Tuning a nanobody against a secreted bacterial protein

The starting design is a 112-residue nanobody modelled against a secreted protein from Gammaproteobacteria, possibly just one domain of it. Its CDR2 and neighbouring framework lie against the target's helices, while CDR3 meets a proline-rich loop. Nothing here is measured: all structures and effects on binding are computed.

Target: MLRRFRYGVAGGVIALMVLSAGNVQAQRAATGPPDWPCVQRLIPELSWGTLWAGPSPEELERDWWDDEEAARVVRHAAARGTSDQEALERVRAFLEEVDSGNEERLTLLFAGLFQEVNRERTRTINAVRRYARGQVERLDAISELVDTLEELRSEDADPERIQRVEDELFWERRLFEQRQDSLQALCDKPYLLEERLSRLVREIQTRL

Starting nanobody: EVQLVESGGGLVQAGGSLRLSCVASGISSSSKVWAWYRQPPGNERDWVATIFRQFTFYADSVKGRFTVSRDNAKNTLYLQMNSLEPEDTATYYCWDAKQNIWGQGTLVTVSS

Predicted structure:
Amino acid sequence: MLRRFRYGVAGGVIALMVLSAGNVQAQRAATGPPDWPCVQRLIPELSWGTLWAGPSPEELERDWWDDEEAARVVRHAAARGTSDQEALERVRAFLEEVDSGNEERLTLLFAGLFQEVNRERTRTINAVRRYARGQVERLDAISELVDTLEELRSEDADPERIQRVEDELFWERRLFEQRQDSLQALCDKPYLLEERLSRLVREIQTRL
Amino acid sequence: EVQLVESGGGLVQAGGSLRLSCVASGISSSSKVWAWYRQPPGNERDWVATIFRQFTFYADSVKGRFTVSRDNAKNTLYLQMNSLEPEDTATYYCWDAKQNIWGQGTLVTVSS
Repeated sequence: MLRRFRYGVAGGVIALMVLSAGNVQAQRAATGPPDWPCVQRLIPELSWGTLWAGPSPEELERDWWDDEEAARVVRHAAARGTSDQEALERVRAFLEEVDSGNEERLTLLFAGLFQEVNRERTRTINAVRRYARGQVERLDAISELVDTLEELRSEDADPERIQRVEDELFWERRLFEQRQDSLQALCDKPYLLEERLSRLVREIQTRL
Repeated sequence: EVQLVESGGGLVQAGGSLRLSCVASGISSSSKVWAWYRQPPGNERDWVATIFRQFTFYADSVKGRFTVSRDNAKNTLYLQMNSLEPEDTATYYCWDAKQNIWGQGTLVTVSS
């Protein structure tokens, strides 16, 4: 009850079921804002403090891209076409070249990886949300097409206009189904990126 | 708050039928979009069917075999599953798009 499910909805009316055994845990079924389509709970931003046990990246005196070797590792390991195994091997190779106890360079590498992987993760989350909103909008468009079709039929409108609206309705319904079928596969991408980041960070931490 | 409770799952032989129910409490009956999903053992959750107003939509794998419907007076969503195949074995979940709320699921096992 402490959070809004939708903007502009005053949601103060609760229909109590006579046999409702409502408990706080039933509210855990919500995994994100009202149009979040995934089973996985939406965590919009990762916190570096939950991943990293080394020195604070906020206390760095230079940016991670100023260490050119670390920056190349970051860009390669965070690139969309790089597999988890390739990213891990690249990070390991860099770590073998870092002097023992160089916490500053290890922290620069972490800061870069966190920033770039988290940015890609955020981009992926936003893509899922746009995809899901697009499906809701498609349902509204389908409803409008049906209303238009009913009006045209009641007016005995030109058969060619009726046919065009019927064709559009058919394709919009088909597109809804195709996209709905594909949507859940997108839901794993943010969590796969989080898993990659966690694995890379564990490797860095072995050198602390 | 909205709660969704699925029921009607069980063990059935291939070719058989089951009817699943999802009872909603709260204001879910005003939702424009209700859906069924399923999660086969060891796999990701897949979309099965959606109802929006009087419109129904189906995944290709269930078209012609499954029918989604609703009874607004009972705040209940239904899934009639006919001609069941072993590939239909999954936990079936009800989803309310407006509230982004999932039920806890009901298991369907289809034996050959």

Numbering runs sequentially along each chain, without an antibody scheme. Every edit is to the nanobody, and each mutant is built from and compared with the incumbent, the best design so far.

In CDR2, Phe55 rests on the target's Ile142, Ser143 and Val146, and the backbone of Tyr58 hydrogen-bonds to its Glu177. What does F55T/Y58T do?

Result: Predicted affinity is lower. The pose shifts and the backbone bond survives, but Thr55 only grazes the target's Val146 and Arg173. A small polar residue may cover this largely greasy patch poorly, though the lost tyrosine could also matter.

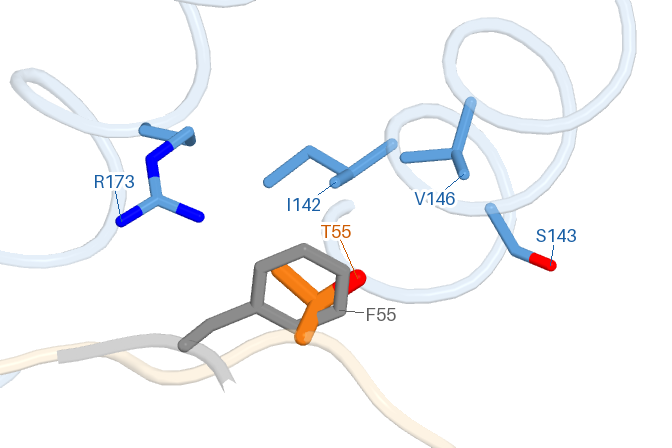
F55T beside the target's Ile142, Ser143, Val146 and Arg173, with the old side chain gray, the new one orange and target residues blue. Throughout, dashed lines are the polar contacts of just the one model drawn; the discussion ignores those that don't recur across predictions.

How does F55L/Q99N fare, changing the same phenylalanine along with a CDR3 glutamine that brushes the target's Ala30?

Result: It comes out ahead in the prediction and becomes the incumbent. In an adjusted pose, Leu55 sits on the target's Val146, while Asn99 still just brushes Ala30. Leucine plausibly suits the nonpolar patch, but the credit cannot be divided.

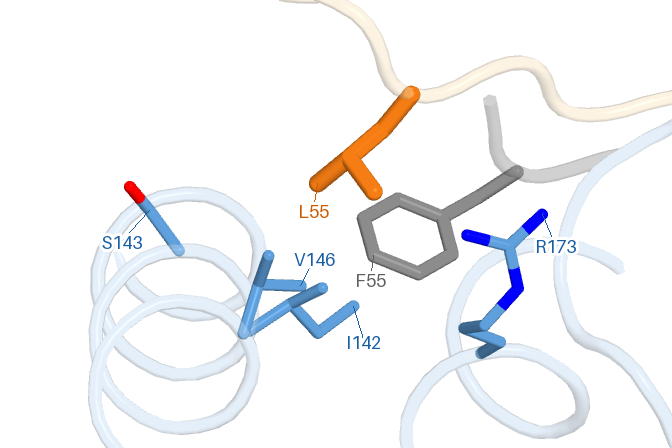
F55L with the target's Ile142, Ser143, Val146 and Arg173.

Thr56 hydrogen-bonds through its backbone to the target's Arg173, and Phe57 nestles among the target's Leu139, Ile142, Arg173, Phe176 and Glu177. What follows from T56A/F57L?

Result: The mutant ranks far worse. Ala56 keeps the backbone bond, but Leu57 misses the target's Leu139 and Ile142, suggesting that it underfills the pocket.

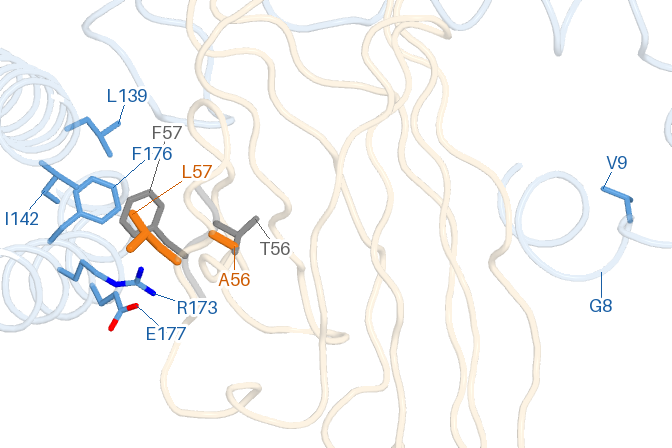
T56A/F57L near the target's Leu139, Ile142, Arg173, Phe176 and Glu177.

Leu55 lies on the target's Val146, and Ile101 on its Ala30. Does L55V/I101T change the prediction?

Result: The pair is predicted to be harmless, with no gain, so the incumbent stays. Val55 leans on the target's Arg173, and Thr101 has no lasting contact. New contacts from the nanobody's Phe52 and Arg53 may compensate.

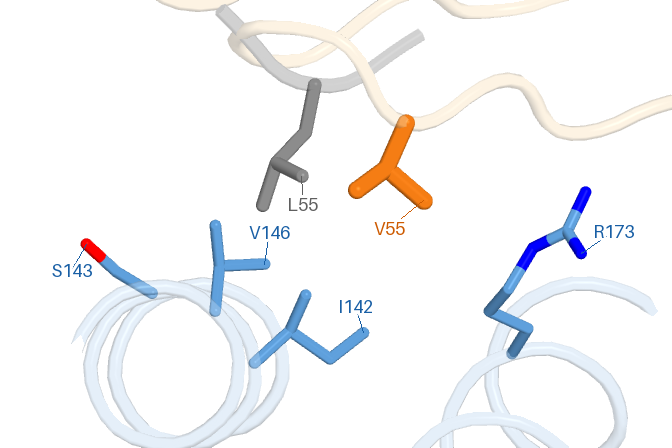
L55V with the target's Ile142, Ser143, Val146 and Arg173.

What about F57W/I101H, which enlarges the pocket ring and replaces the isoleucine on the target's Ala30?

Result: Predicted affinity is much lower. Trp57 bonds to the target's Arg173 backbone but loses Ile142, and His101 skims the target's Thr31. The nanobody's Trp47 and Tyr58 both let go of the target's Glu177, so the bulkier ring may displace its neighbours.

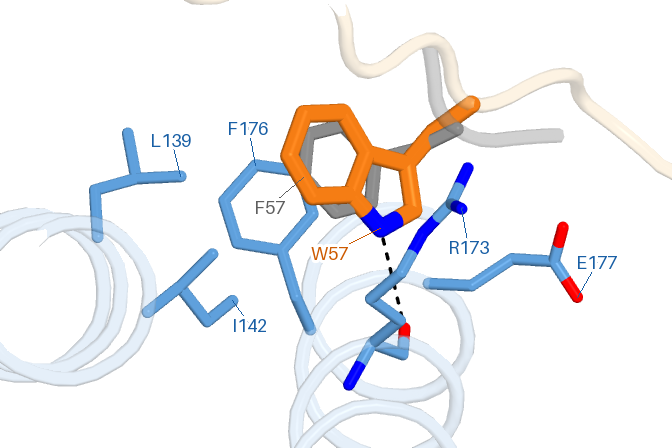
F57W among the target's Leu139, Ile142, Arg173, Phe176 and Glu177.

F57K/Y58F puts a charge at the pocket position and removes the hydroxyl from the tyrosine whose backbone holds the target's Glu177. Which way does it go?

Result: It falls far behind in the prediction, and no reliable pose emerges. Burying lysine among nonpolar side chains is a likely cost.

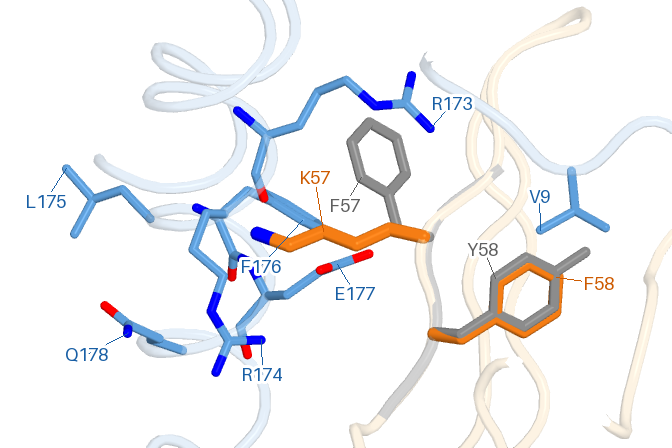
F57K/Y58F laid onto the earlier pose, near the target's Arg173, Phe176 and Glu177.

In the incumbent, Phe52 touches the target's Leu139 and Ser143, alongside the pocket holding Phe57. How does F52L/F57P compare?

Result: The edits are expected to hurt badly, and the mutant cannot be placed with confidence. Both rings are gone, and proline may also distort the backbone.

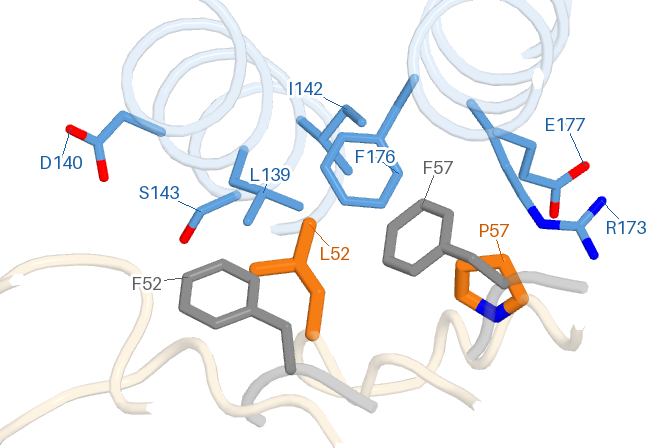
F52L/F57P with the target's Leu139, Ser143, Phe176 and nearby residues.

Thr50 sits against the target's Phe176, and Tyr58 makes its backbone bond to the target's Glu177. What happens with T50R/Y58W?

Result: This mutant ranks far worse, with no dependable pose. Arginine's charge may be hard to bury here, but no contacts are available to check that.

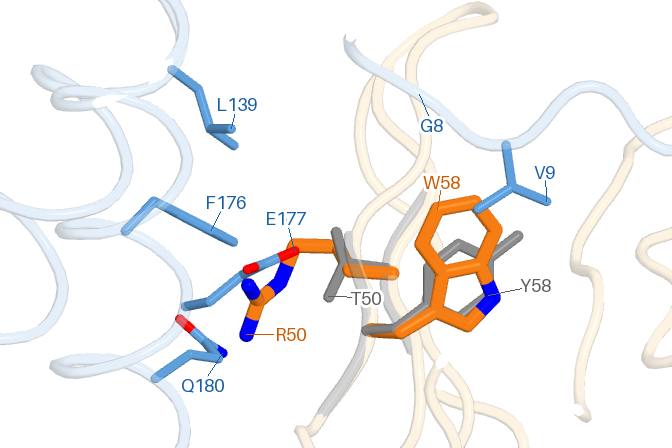
T50R/Y58W laid onto the earlier pose, near the target's Leu139, Phe176, Glu177 and Gln180.

F52Y/K98E adds a hydroxyl to the ring on the target's Leu139 and Ser143, and reverses a charge that grazes its Pro34. What is the effect?

Result: Predicted affinity is about level, and neither edit is kept. Tyr52 stays on the target's Leu139 and hydrogen-bonds to its Asp140, while Glu98 remains peripheral. The new bond brings no evident net gain.

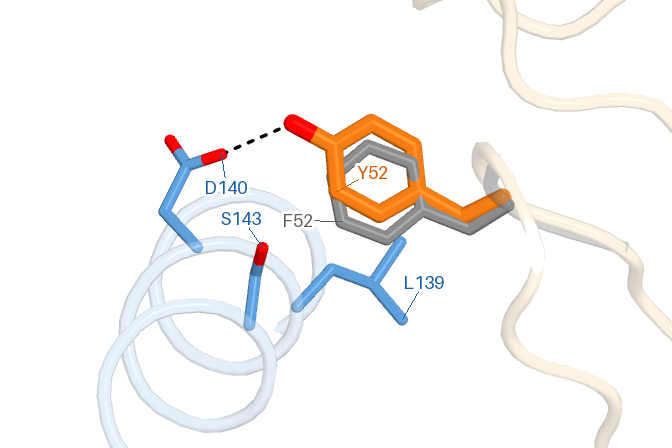
F52Y with the target's Leu139, Asp140 and Ser143.

Arg53 hydrogen-bonds to the target's Ser143, and Ile101 rests on its Ala30. Where does R53H/I101L land?

Result: It comes out behind in the prediction. Neither new residue keeps a stable hold on the target. Since the Ile101 contact was lost harmlessly before, histidine's shorter reach is the likelier cause.

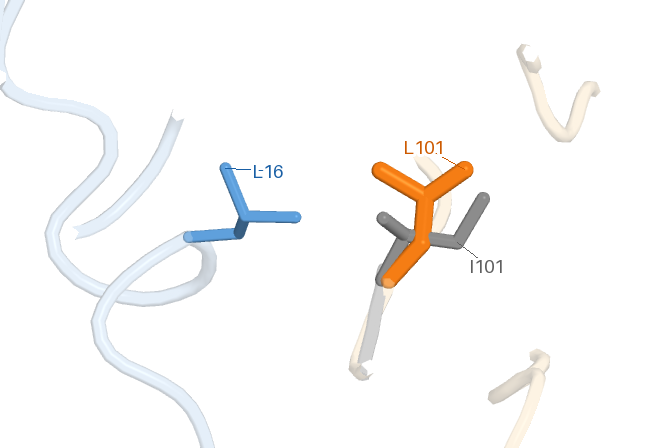
I101L near the target's Leu16, with the old binder laid onto the new pose.

What does T50Y/Y58N do, setting a ring where threonine meets the target's Phe176 and removing one beside its Glu177?

Result: The pair is predicted to be harmful. Tyr50 keeps Phe176 and bonds to the target's Gln180, and Asn58 retains the backbone bond. However, the nanobody's Tyr37 loses its own bond to Gln180, so the new contact may merely replace an old one.

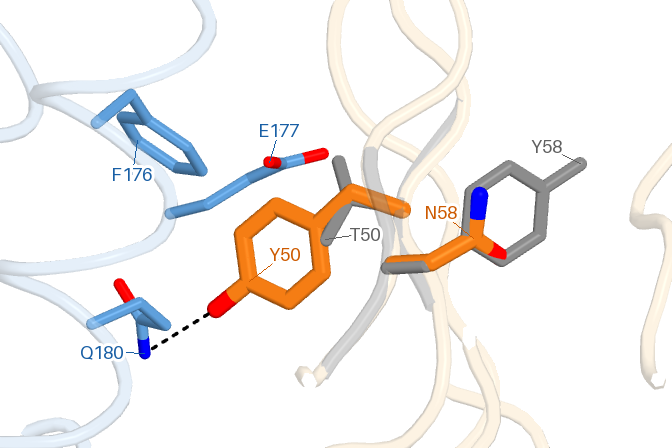
T50Y/Y58N with the target's Phe176, Glu177 and Gln180, the old binder laid onto the new pose.

R53K/F57Y makes conservative swaps at the arginine bonded to the target's Ser143 and at the pocket phenylalanine. How do they rank?

Result: The mutant ranks worse in the prediction. Lys53 keeps the bond and Tyr57 touches the same target residues as before, so the contacts do not explain the drop.

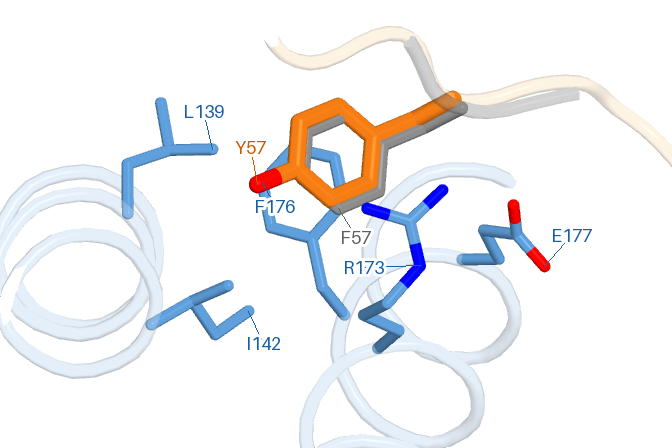
F57Y among the target's Leu139, Ile142, Arg173, Phe176 and Glu177.

Phe52 and Phe57 both press on the target's Leu139. What comes of F52A/F57N?

Result: Predicted affinity is far lower, and the pose is uncertain. Alanine and asparagine probably leave too much nonpolar target surface uncovered.

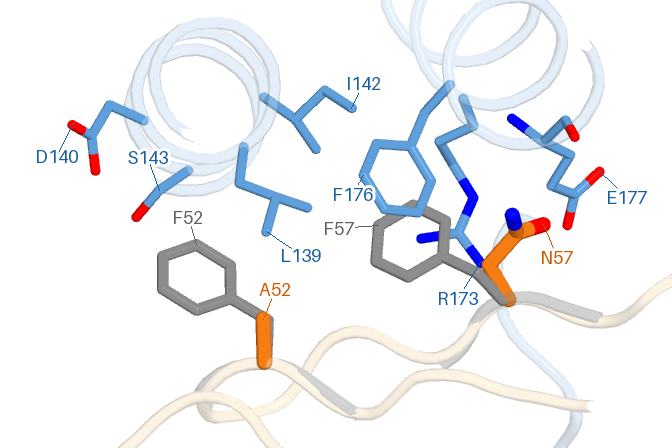
F52A/F57N laid onto the earlier pose, near the target's Leu139, Ile142, Ser143 and Phe176.

And R53S/F57M, which shortens the partner of the target's Ser143 and gives the pocket a flexible, greasy chain?

Result: It ranks far worse, without a trustworthy pose. Greasiness alone may not replace a flat ring, though the missing arginine could contribute.

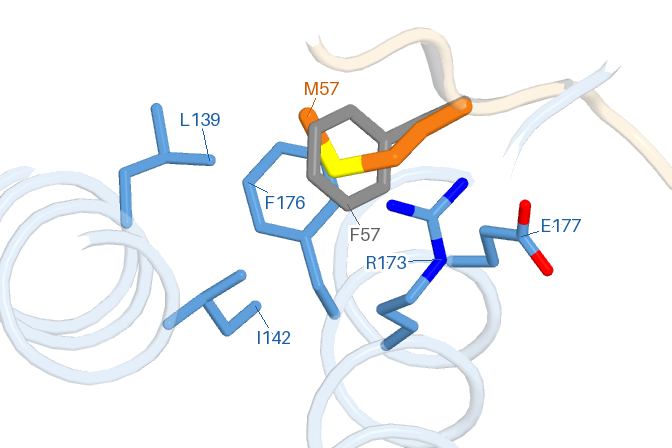
F57M laid onto the earlier pose, among the target's Leu139, Ile142, Arg173, Phe176 and Glu177.

Phe52 lies on the target's Leu139 and Ser143, while Ala97 in CDR3 just skims its Pro34. How does F52Y/A97M do?

Result: The pair is expected to help, and it becomes the incumbent. Tyr52 again bonds to the target's Asp140, and Met97 reaches its Val136. Because F52Y with K98E only tied, methionine's nonpolar contact is a plausible source of the gain, though it is never tried alone.

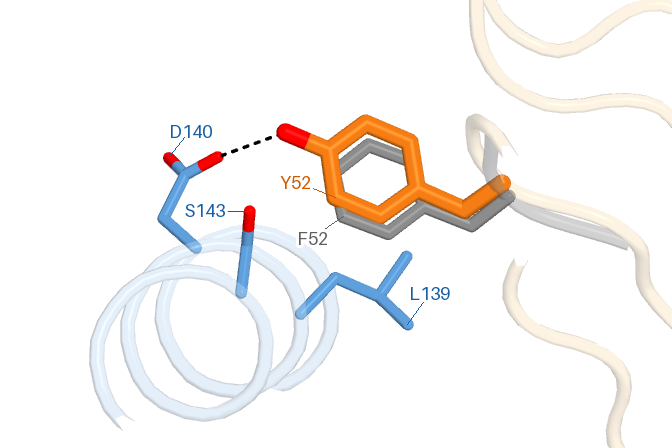
F52Y with the target's Leu139, Asp140 and Ser143.

The best design overall carries F52Y/F55L/A97M/Q99N. Its predicted affinity is higher than the start's, and its modelled interface is moderately confident.

Final nanobody: EVQLVESGGGLVQAGGSLRLSCVASGISSSSKVWAWYRQPPGNERDWVATIYRQLTFYADSVKGRFTVSRDNAKNTLYLQMNSLEPEDTATYYCWDMKNNIWGQGTLVTVSS

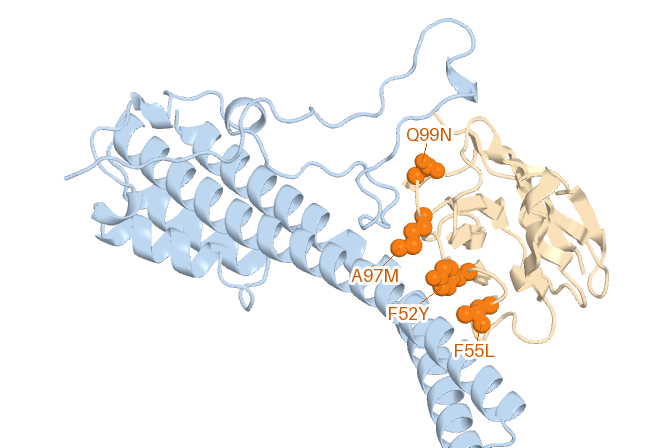
The final complex, target pale blue and nanobody pale orange, with side chains that differ from the start as orange spheres.

Above all, the predictions favor Phe57 in the pocket around the target's Leu139, Ile142 and Phe176. Every mutant that replaces it ranks worse, although each carries a second edit. They also favor an aromatic ring at 52 over the target's Leu139, arginine at 53 for its Ser143, a modest nonpolar residue at 55, and methionine at 97 reaching its Val136.

Several supporting contacts are never edited: the nanobody's Tyr37 and Trp47 around the target's Gln180, salt bridges from Asp60 and Lys63 to the target's Arg174 and Glu177, and Asn100 bonding to the target's loop backbone. On the paired evidence, the predictions argue against bulk at 50, replacing Tyr58, and trading the rings at 52 and 57 for smaller or charged side chains.